# Reading a Binding Interface One Mutation at a Time: A Minibinder for Uroporphyrin-III C-methyltransferase

Target, uroporphyrin-III C-methyltransferase from Corynebacterium (possibly one domain of it): MSIHIAKVHDVLKGERTFGTTILVDRLWPRGVKKADLNPDLWLKGVAPSTELRTWFHHEPEKFEEFTTRYAAELDGCSSPDLQTLIDATSHPLTLLYGAADREHNHAIVLAQWLNERCLP

Starting binder, a 69-residue minibinder: SRYRSRENGYIPLSLYKDFLKGNARKGNKEKVEKYRRKLERTYEKYREVIPREDFEAVMREVEEEIAAQ

## The site and the starting interface

The binder met the target on a surface built from several pieces. Two target helices contributed Glu61, Phe63, Glu64 and Thr67 from one, and Ile108, Val109, Ala111, Gln112, Asn115 and Glu116 from the other. A strand supplied Ser2 to Ile5, and loops added Met1, Glu103, His104, Leu119 and Pro120. The surface was therefore mixed: greasy patches around Phe63, Ile3 and Ile108, with acidic and polar groups between them.

Most of the binder's contacts came from its first helix. Ile11 lay against target Ile3, Ala111 and Gln112; Leu15 touched Phe63 and Gln112; Phe19 covered Phe63, Glu64 and Thr67. Asn8 hydrogen-bonded with Asn115 and with the backbone of Ile3. On the second helix, Lys31 formed a salt bridge with target Glu64, and Tyr35 hydrogen-bonded to the same residue.

Every structure and every outcome below was computed, not measured: a model predicted the complexes, and its own scoring of the interface stands in for binding.

Each candidate was built on the parent sequence, meaning the best design up to that point.

## Pro12Gly, Ser14Ile and Asp18Thr

The first candidate carried three mutations on the binder's first helix: Pro12Gly, Ser14Ile and Asp18Thr. It was predicted to bind better than the starting design, and all three mutations passed into the parent sequence. Pro12 had packed against target Gln112, and Gly12 kept only a slight contact there. Ser14 had touched nothing steadily, while Ile14 just reached Ile108. Asp18 had only grazed Phe63 and His104, and Thr18 packed against both. An uncharged threonine probably suits the aromatic Phe63 better than aspartate does, though the three mutations were not tested apart.

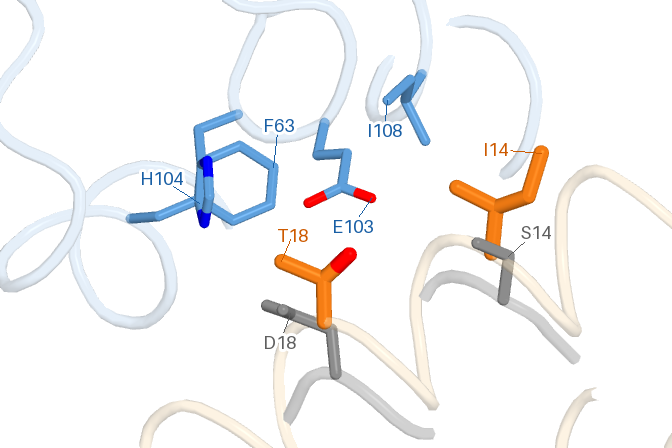
Ser14Ile and Asp18Thr, with the old side chains in gray, the new ones in orange and target residues Phe63, Glu103, His104 and Ile108 in blue. The close-ups each come from a single predicted structure, whose polar contacts are dashed; the description keeps to bonds found in a majority of the models.

## Arg2Phe, Asn8Tyr and Asn23Tyr

The next candidate combined Arg2Phe, Asn8Tyr and Asn23Tyr. It scored far below the parent sequence, which stayed unchanged. In the parent, Arg2 packed against target Met1, Cys118 and Leu119. Asn8 used its side chain to hydrogen-bond the backbone of Ile3, and Asn23 hydrogen-bonded to Glu64. With the mutations in place, the model could not settle on a reliable placement, so no new contacts can be read. Tyrosine is much bulkier than asparagine and may not have fitted at position 8, but the group does not show which mutation did the harm.

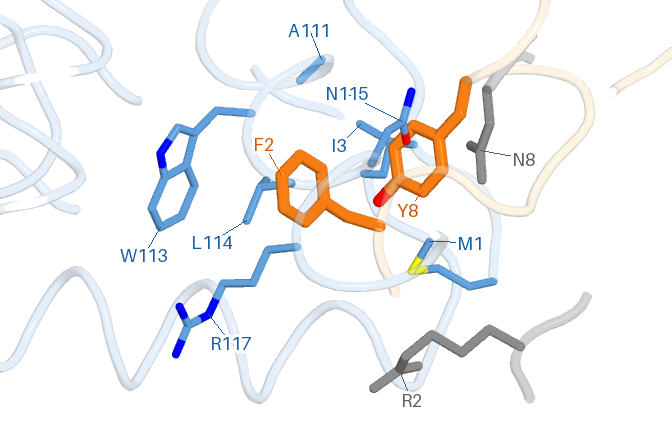
Asn8Tyr and Arg2Phe, the variant laid onto the earlier design's pose, with target residues Met1, Ile3, Ala111, Trp113, Leu114, Asn115 and Arg117.

## Arg2Ile, Glu7Leu and Ile11Tyr

This candidate replaced Arg2 with isoleucine, Glu7 with leucine and Ile11 with tyrosine. It was predicted to be strongly deleterious, and the parent sequence was kept. Before the change, Glu7 rested against target His4, and Ile11 sat among Ile3, Ile5, Ala111 and Gln112. Afterwards the predicted complex was too uncertain to interpret. Tyrosine is larger and more polar than isoleucine, which plausibly made it a poor match for those mostly nonpolar neighbors. The other two mutations could also have contributed.

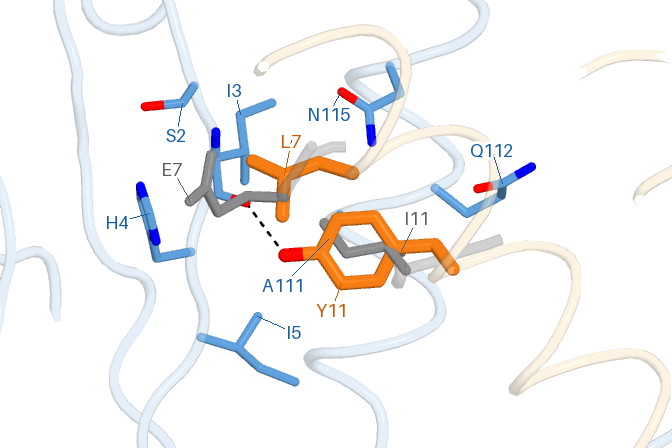
Ile11Tyr and Glu7Leu, with target residues Ser2, Ile3, His4, Ile5, Ala111, Gln112 and Asn115.

## Tyr3Lys, Leu15Tyr and Lys26Arg

Here the mutations were Tyr3Lys, Leu15Tyr and Lys26Arg. The candidate was predicted to bind far more weakly than the parent sequence and was set aside. Lys3 gained a backbone-to-backbone hydrogen bond with target Met1, and Arg26 exchanged a hydrogen bond to the backbone of Glu61 for a salt bridge with Glu64. Leu15, however, had packed on Phe63, Ile108 and Gln112, whereas Tyr15 packed on Thr67 and Gln112. Losing nonpolar contact with Phe63 and Ile108 is a likely part of the cost, since the new polar contacts did not rescue the design.

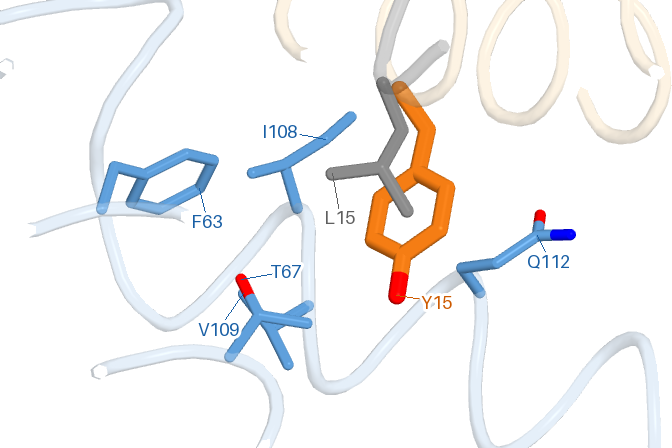
Leu15Tyr, with target residues Phe63, Thr67, Ile108, Val109 and Gln112.

## Arg4Tyr and Gly22Ile

The next pair was Arg4Tyr, in the binder's N-terminal loop, and Gly22Ile, on its first helix. Together they were predicted to be neutral, and the parent sequence stood. Arg4 had made only slight contact with target Pro120, and Tyr4 found no steady partner. Ile22 did gain packing on Phe63, where glycine had offered nothing. Elsewhere, Arg2 picked up contact with Pro120 while Lys45 lost its hydrogen bond to that residue's backbone. These small gains and losses may simply have offset one another.

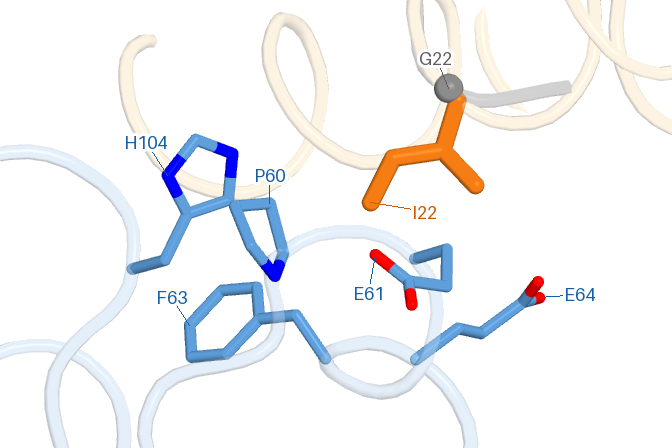
Gly22Ile, with target residues Pro60, Glu61, Phe63, Glu64 and His104.

## Lys34Leu, Glu56Asp and Glu64Ala

This candidate changed three binder residues: Lys34Leu on the second helix, and Glu56Asp and Glu64Ala on the third. (The binder's Glu64 is not the target's Glu64.) The predicted binding was essentially unchanged, and the parent sequence was retained. None of the three positions had a steady target contact before or after mutation. That distance from the interface probably explains the flat result.

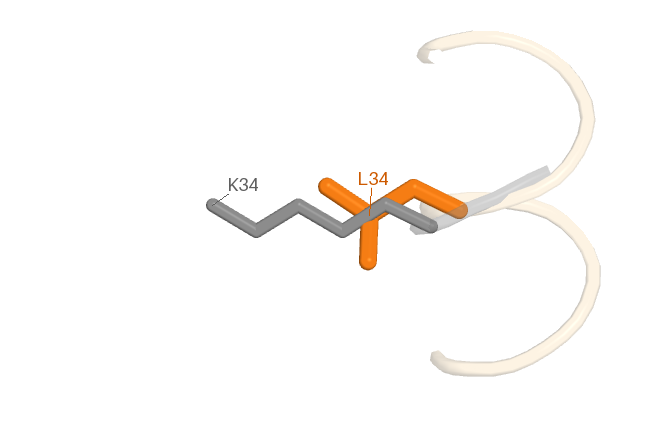
Lys34Leu, where no target residue is close enough to be drawn.

## Arg2Leu and Asn8Ser

Two positions seen earlier returned with different side chains, as Arg2Leu and Asn8Ser. The candidate scored level with the parent sequence and did not replace it. Leu2 kept contact with target Leu119 but lost Met1 and Cys118. Ser8 hydrogen-bonded to the backbones of Met1 and Ile3 and to Asn115, and its own backbone kept a hydrogen bond to Asn115. Serine is small and polar, like asparagine, which may be why it could stand in at position 8.

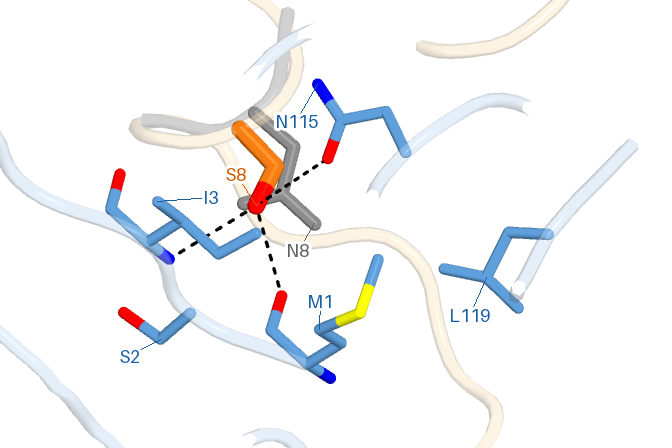
Asn8Ser, with target residues Met1, Ser2, Ile3, Asn115 and Leu119.

## Arg2His, Ser5Ala and Lys45Gly

Arg2His, Ser5Ala and Lys45Gly were tested together. The candidate was predicted to bind much worse, so none of them was carried forward. His2 lost all of the steady contact Arg2 had made. Ala5 still packed on target Ser2 but gave up serine's hydrogen bond to the backbone of Met1. Gly45, with no side chain to offer, lost lysine's hydrogen bonds to the backbones of Leu119 and Pro120. The combined loss of polar contacts probably weakened this edge of the interface, but the share owed to each mutation is unknown.

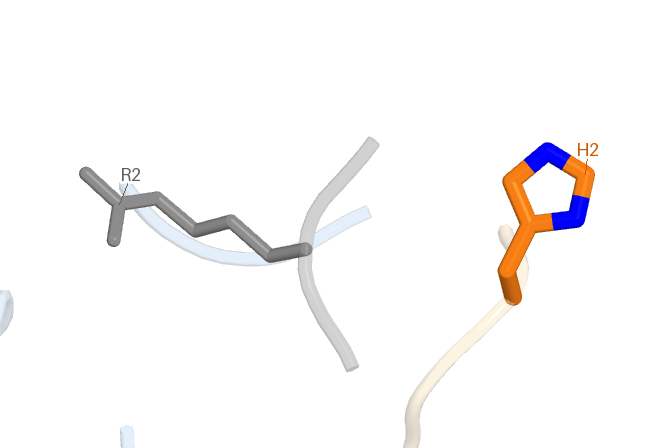
Arg2His, with the old binder laid onto the new pose and no target residue close enough to be drawn.

## Gly12Ser and Lys17Arg

The following candidate paired Gly12Ser with Lys17Arg, both on the first helix. It was predicted to bind about as well as the parent sequence, which remained in place. Ser12 gained a hydrogen bond to target Gln112, Arg17 came into slight contact with Glu103, and Tyr16 also hydrogen-bonded to Gln112. On paper these are improvements, and the contacts do not explain why they brought no predicted benefit.

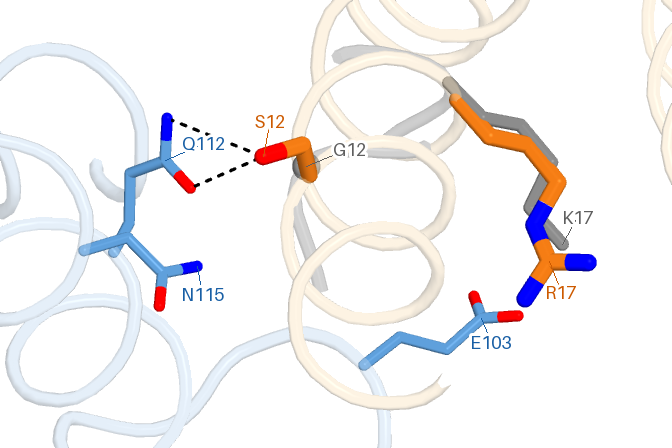
Gly12Ser and Lys17Arg, with target residues Glu103, Gln112 and Asn115.

## Tyr3Asp, Ile11Val and Phe19Asp

Tyr3Asp, Ile11Val and Phe19Asp came next. This candidate scored far below the parent sequence and was dropped. Tyr3 had touched target Met1 and Leu119 only lightly, but Ile11 and Phe19 were both well buried in contacts, Phe19 against Phe63, Glu64 and Thr67. The mutated complex had no trustworthy predicted pose. A charged aspartate could hardly replace the nonpolar contact with Phe63, a plausible cause of trouble, although the trio cannot be separated.

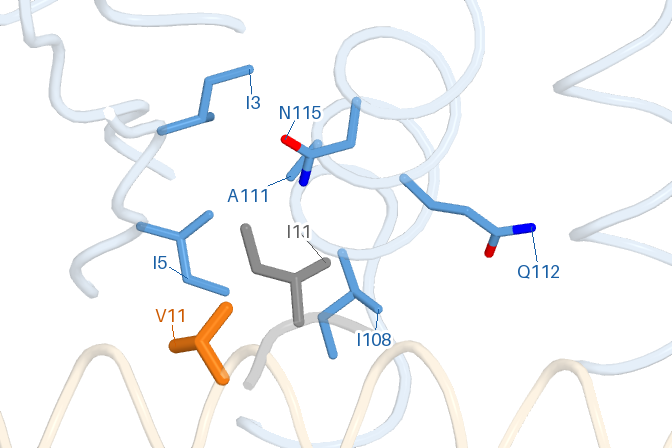
Ile11Val, with target residues Ile3, Ile5, Ile108, Ala111, Gln112 and Asn115.

## Asn8Ile, Tyr16Phe and Lys26Met

This candidate put nonpolar side chains at three first-helix positions: Asn8Ile, Tyr16Phe and Lys26Met. The prediction was strongly deleterious, and the parent sequence was unchanged. Asn8 had hydrogen-bonded through its side chain to the backbone of Ile3, Tyr16 had lightly touched target Gln112 and Glu116, and Lys26 had hydrogen-bonded to the backbone of Glu61. No dependable pose emerged after mutation. Isoleucine and methionine cannot replace those side-chain hydrogen bonds, which may have mattered here.

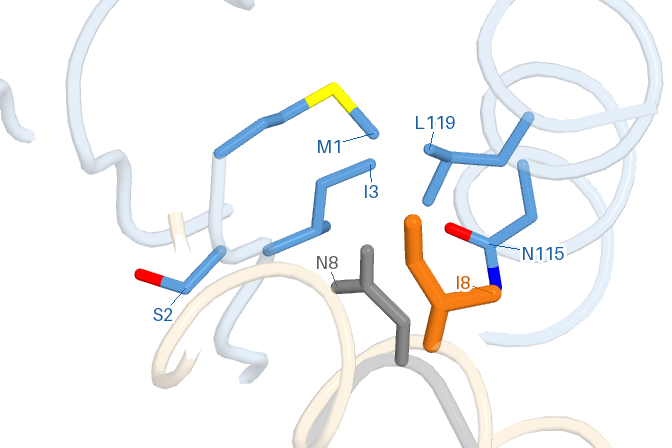
Asn8Ile, the variant laid onto the earlier design's pose, with target residues Met1, Ser2, Ile3, Asn115 and Leu119.

## Arg4Tyr and Phe19Leu

Arg4Tyr appeared again, this time with Phe19Leu. The pair was predicted to bind more tightly than the parent sequence, and both mutations were carried forward. Tyr4 now packed on target Leu119, and Leu19 kept Phe63 and Glu64 while giving up Thr67. Nearby, Ile14 packed on Ile108, and Tyr16 gained hydrogen bonds to Gln112 and Glu116, though Asn8 lost its bond to the backbone of Ile3. Leucine remains nonpolar, which probably let it preserve the contact with Phe63. Arg4Tyr had been neutral beside Gly22Ile, but Phe19Leu was never tested alone, so the credit stays shared.

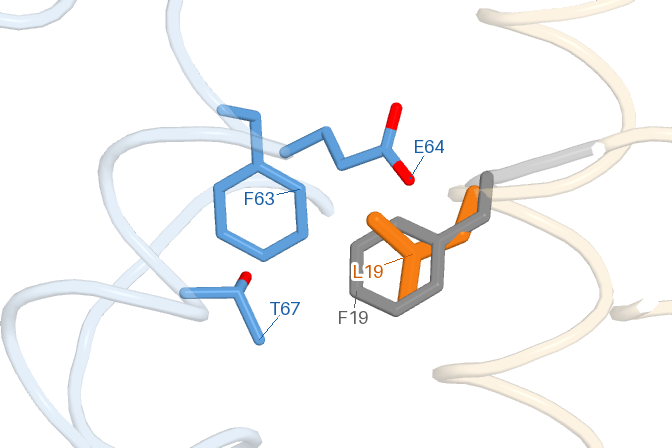
Phe19Leu, with target residues Phe63, Glu64 and Thr67.

## Tyr16Lys and Tyr35Phe

Two binder tyrosines were altered in this candidate: Tyr16Lys and Tyr35Phe. It was predicted to bind worse than the new parent sequence, which was kept. Tyr16 had hydrogen-bonded to target Gln112 and Glu116, but Lys16 only brushed Gln112. Phe35 still packed on Glu64 but, lacking a hydroxyl, lost tyrosine's hydrogen bond. Asn8 regained its bond to the backbone of Ile3 and lost its side-chain bond to Asn115. The missing tyrosine hydrogen bonds are a reasonable explanation for the decline.

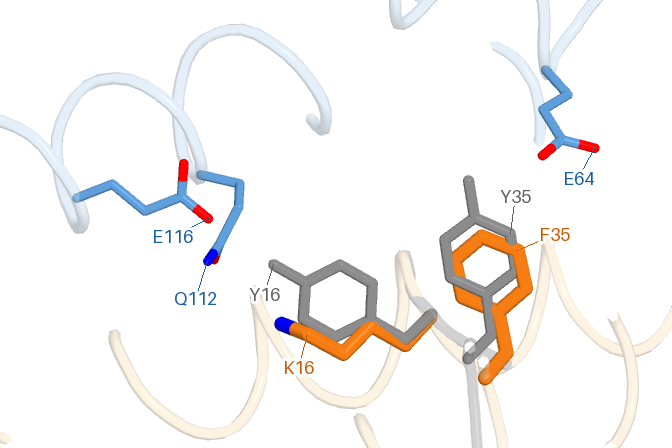
Tyr16Lys and Tyr35Phe, with target residues Glu64, Gln112 and Glu116.

## Ile11Gln and Tyr16Gly

Ile11Gln and Tyr16Gly were the next mutations. Predicted binding fell sharply, and the parent sequence held. Ile11 had packed on target Ile3, Ile108, Ala111 and Gln112; Gln11 kept only a hydrogen bond to the backbone of Ile3. Gly16 retained none of tyrosine's contacts. A new salt bridge between binder Lys38 and target Glu116 did not make up the difference. Trading nonpolar packing for one polar contact was probably a poor exchange, made worse by the empty space at position 16.

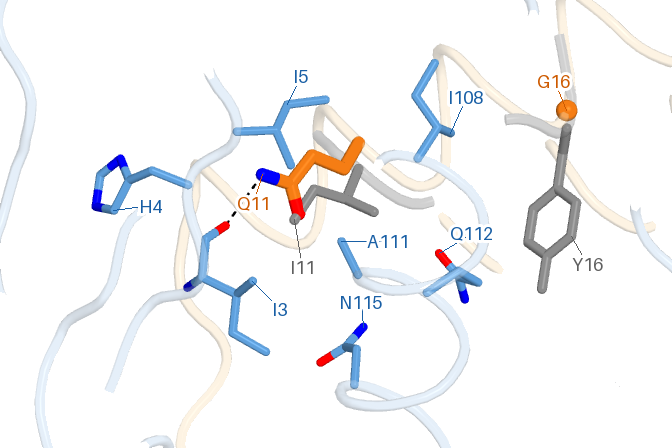
Ile11Gln and Tyr16Gly, with target residues Ile3, His4, Ile5, Ile108, Ala111, Gln112 and Asn115.

## Glu7Tyr and Asn8Ser

Asn8Ser returned, now beside Glu7Tyr. The candidate was predicted to be neutral, leaving the parent sequence as it was. Tyr7 packed on target His4 just as Glu7 had. Ser8 hydrogen-bonded to the backbone of Ile3, and its own backbone held on to Asn115, although the packing on Asn115 and Leu119 was lost. As before, a small polar residue seems to have been acceptable at position 8.

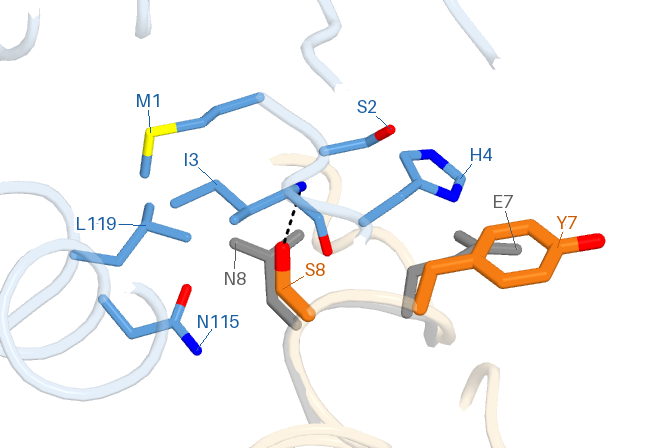
Asn8Ser and Glu7Tyr, with target residues Met1, Ser2, Ile3, His4, Asn115 and Leu119.

## Leu15Lys and Lys31Asn

This candidate joined Leu15Lys, on the first helix, to Lys31Asn, on the second. It was predicted to bind far more weakly, and the parent sequence survived. Leu15 had packed on target Phe63, Ile108 and Gln112, while Lys31 had made a salt bridge with Glu64. The model gave no reliable pose for the double mutant. A charged lysine was likely a bad substitute for leucine between nonpolar partners, but the loss of positive charge at position 31 may have hurt too.

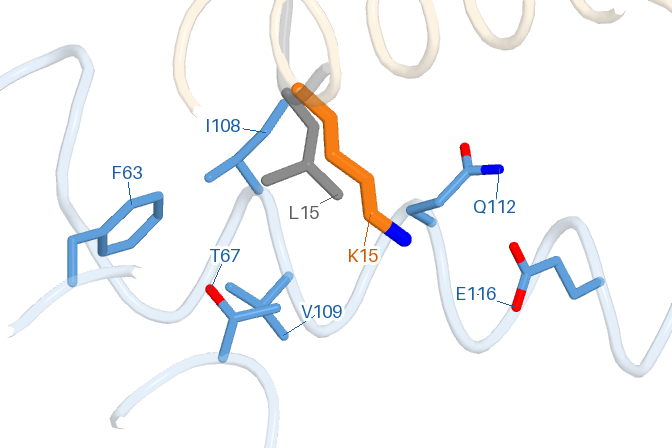
Leu15Lys, the variant laid onto the earlier design's pose, with target residues Phe63, Thr67, Ile108, Val109, Gln112 and Glu116.

## Tyr4Val and Glu7Ala

Tyr4Val and Glu7Ala trimmed two side chains near the binder's N-terminus. The candidate scored about level with the parent sequence and was not adopted. Val4 left target Leu119 and packed instead on Met1 and Ser2, while Ala7 stayed against His4. Asn8 also recovered its hydrogen bond to the backbone of Ile3. Replacement contacts probably compensated for the smaller side chains.

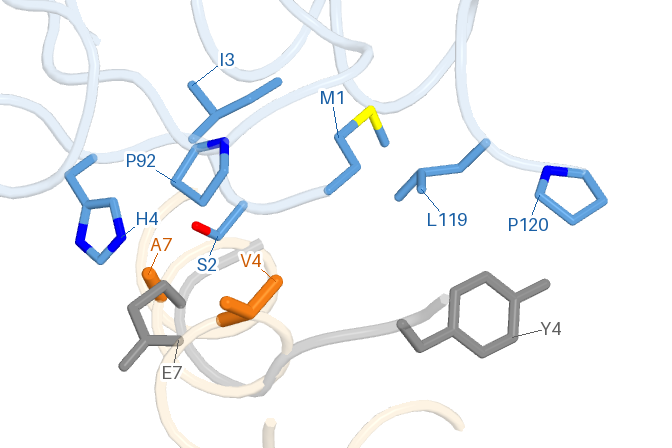
Glu7Ala and Tyr4Val, with target residues Met1, Ser2, Ile3, His4, Pro92, Leu119 and Pro120.

## Asn8Met, Leu19Lys and Lys31Glu

Asn8Met, Leu19Lys and Lys31Glu were combined in this candidate. It was predicted to bind much worse, and the parent sequence stayed. Met8 packed on target Ile3, Ala111 and Asn115 but lost asparagine's hydrogen bonds. Lys19 gave up Phe63 for a salt bridge with Glu64 and hydrogen bonds to Thr67 and Thr68. Glu31 made no steady contact, and the whole binder shifted; Asn23 lost its hydrogen bond to Glu64. Glu31 and target Glu64 are both negative, so repulsion may have contributed.

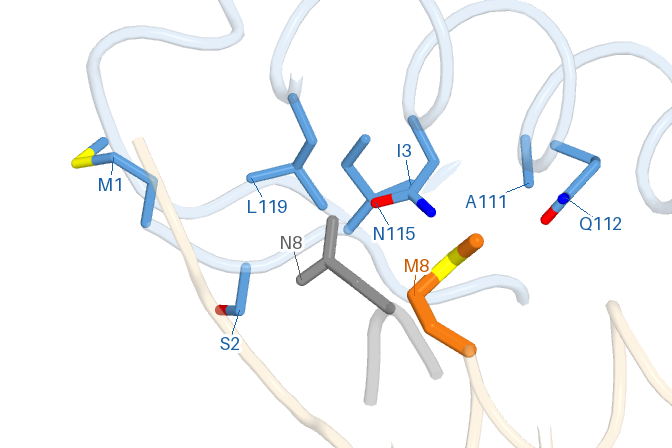
Asn8Met, with target residues Met1, Ser2, Ile3, Ala111, Gln112, Asn115 and Leu119.

## The best design

The best design overall was the parent sequence formed by Arg4Tyr and Phe19Leu on top of Pro12Gly, Ser14Ile and Asp18Thr. It was predicted to bind far better than the starting design, with a confidently placed interface.

Best design: SRYYSRENGYIGLILYKTLLKGNARKGNKEKVEKYRRKLERTYEKYREVIPREDFEAVMREVEEEIAAQ

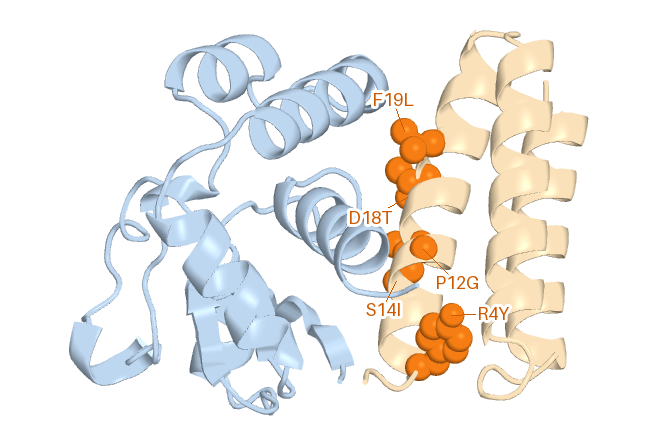
The whole final complex, with the target in pale blue, the binder in pale orange and the side chains that differ from the start as orange spheres.

## What this target wants from a binder

The predictions favor a nonpolar core on the first helix. Ile11 faces target Ile3, Ile108 and Ala111, and Leu15 faces Phe63 and Ile108. Every replacement tried at either position belonged to a candidate that fell far behind, though always with companion mutations. Position 19 also favors a nonpolar side chain against Phe63: leucine was part of an improvement, while aspartate and lysine appeared in large losses. At position 18, uncharged threonine is favored over aspartate, again on grouped evidence.

Position 8 favors a small, polar residue. Serine was neutral in both of its pairings, whereas tyrosine, isoleucine and methionine all came with large losses. Tyr16 is best kept for its hydrogen bonds to Gln112 and Glu116, since phenylalanine, lysine and glycine all sat in weaker candidates.

Around target Glu64, the predictions favor a positive charge at position 31 and a hydrogen-bonding tyrosine at 35. An acidic residue at 31 is best avoided. Asn23 and Lys26 also make polar contacts worth keeping, although their replacements were tested only in groups.

Other places are more forgiving. Position 7 accepted tyrosine and alanine, and position 4 accepted valine in place of tyrosine. Position 2 tolerated leucine in one pairing, but its other replacements came in failing groups. Changes far from the target, at positions 34, 56 and 64 of the binder, are expected to do little. The broader lesson is to match each side chain to its neighbors: a new polar contact rarely repaid the loss of nonpolar packing in these predictions.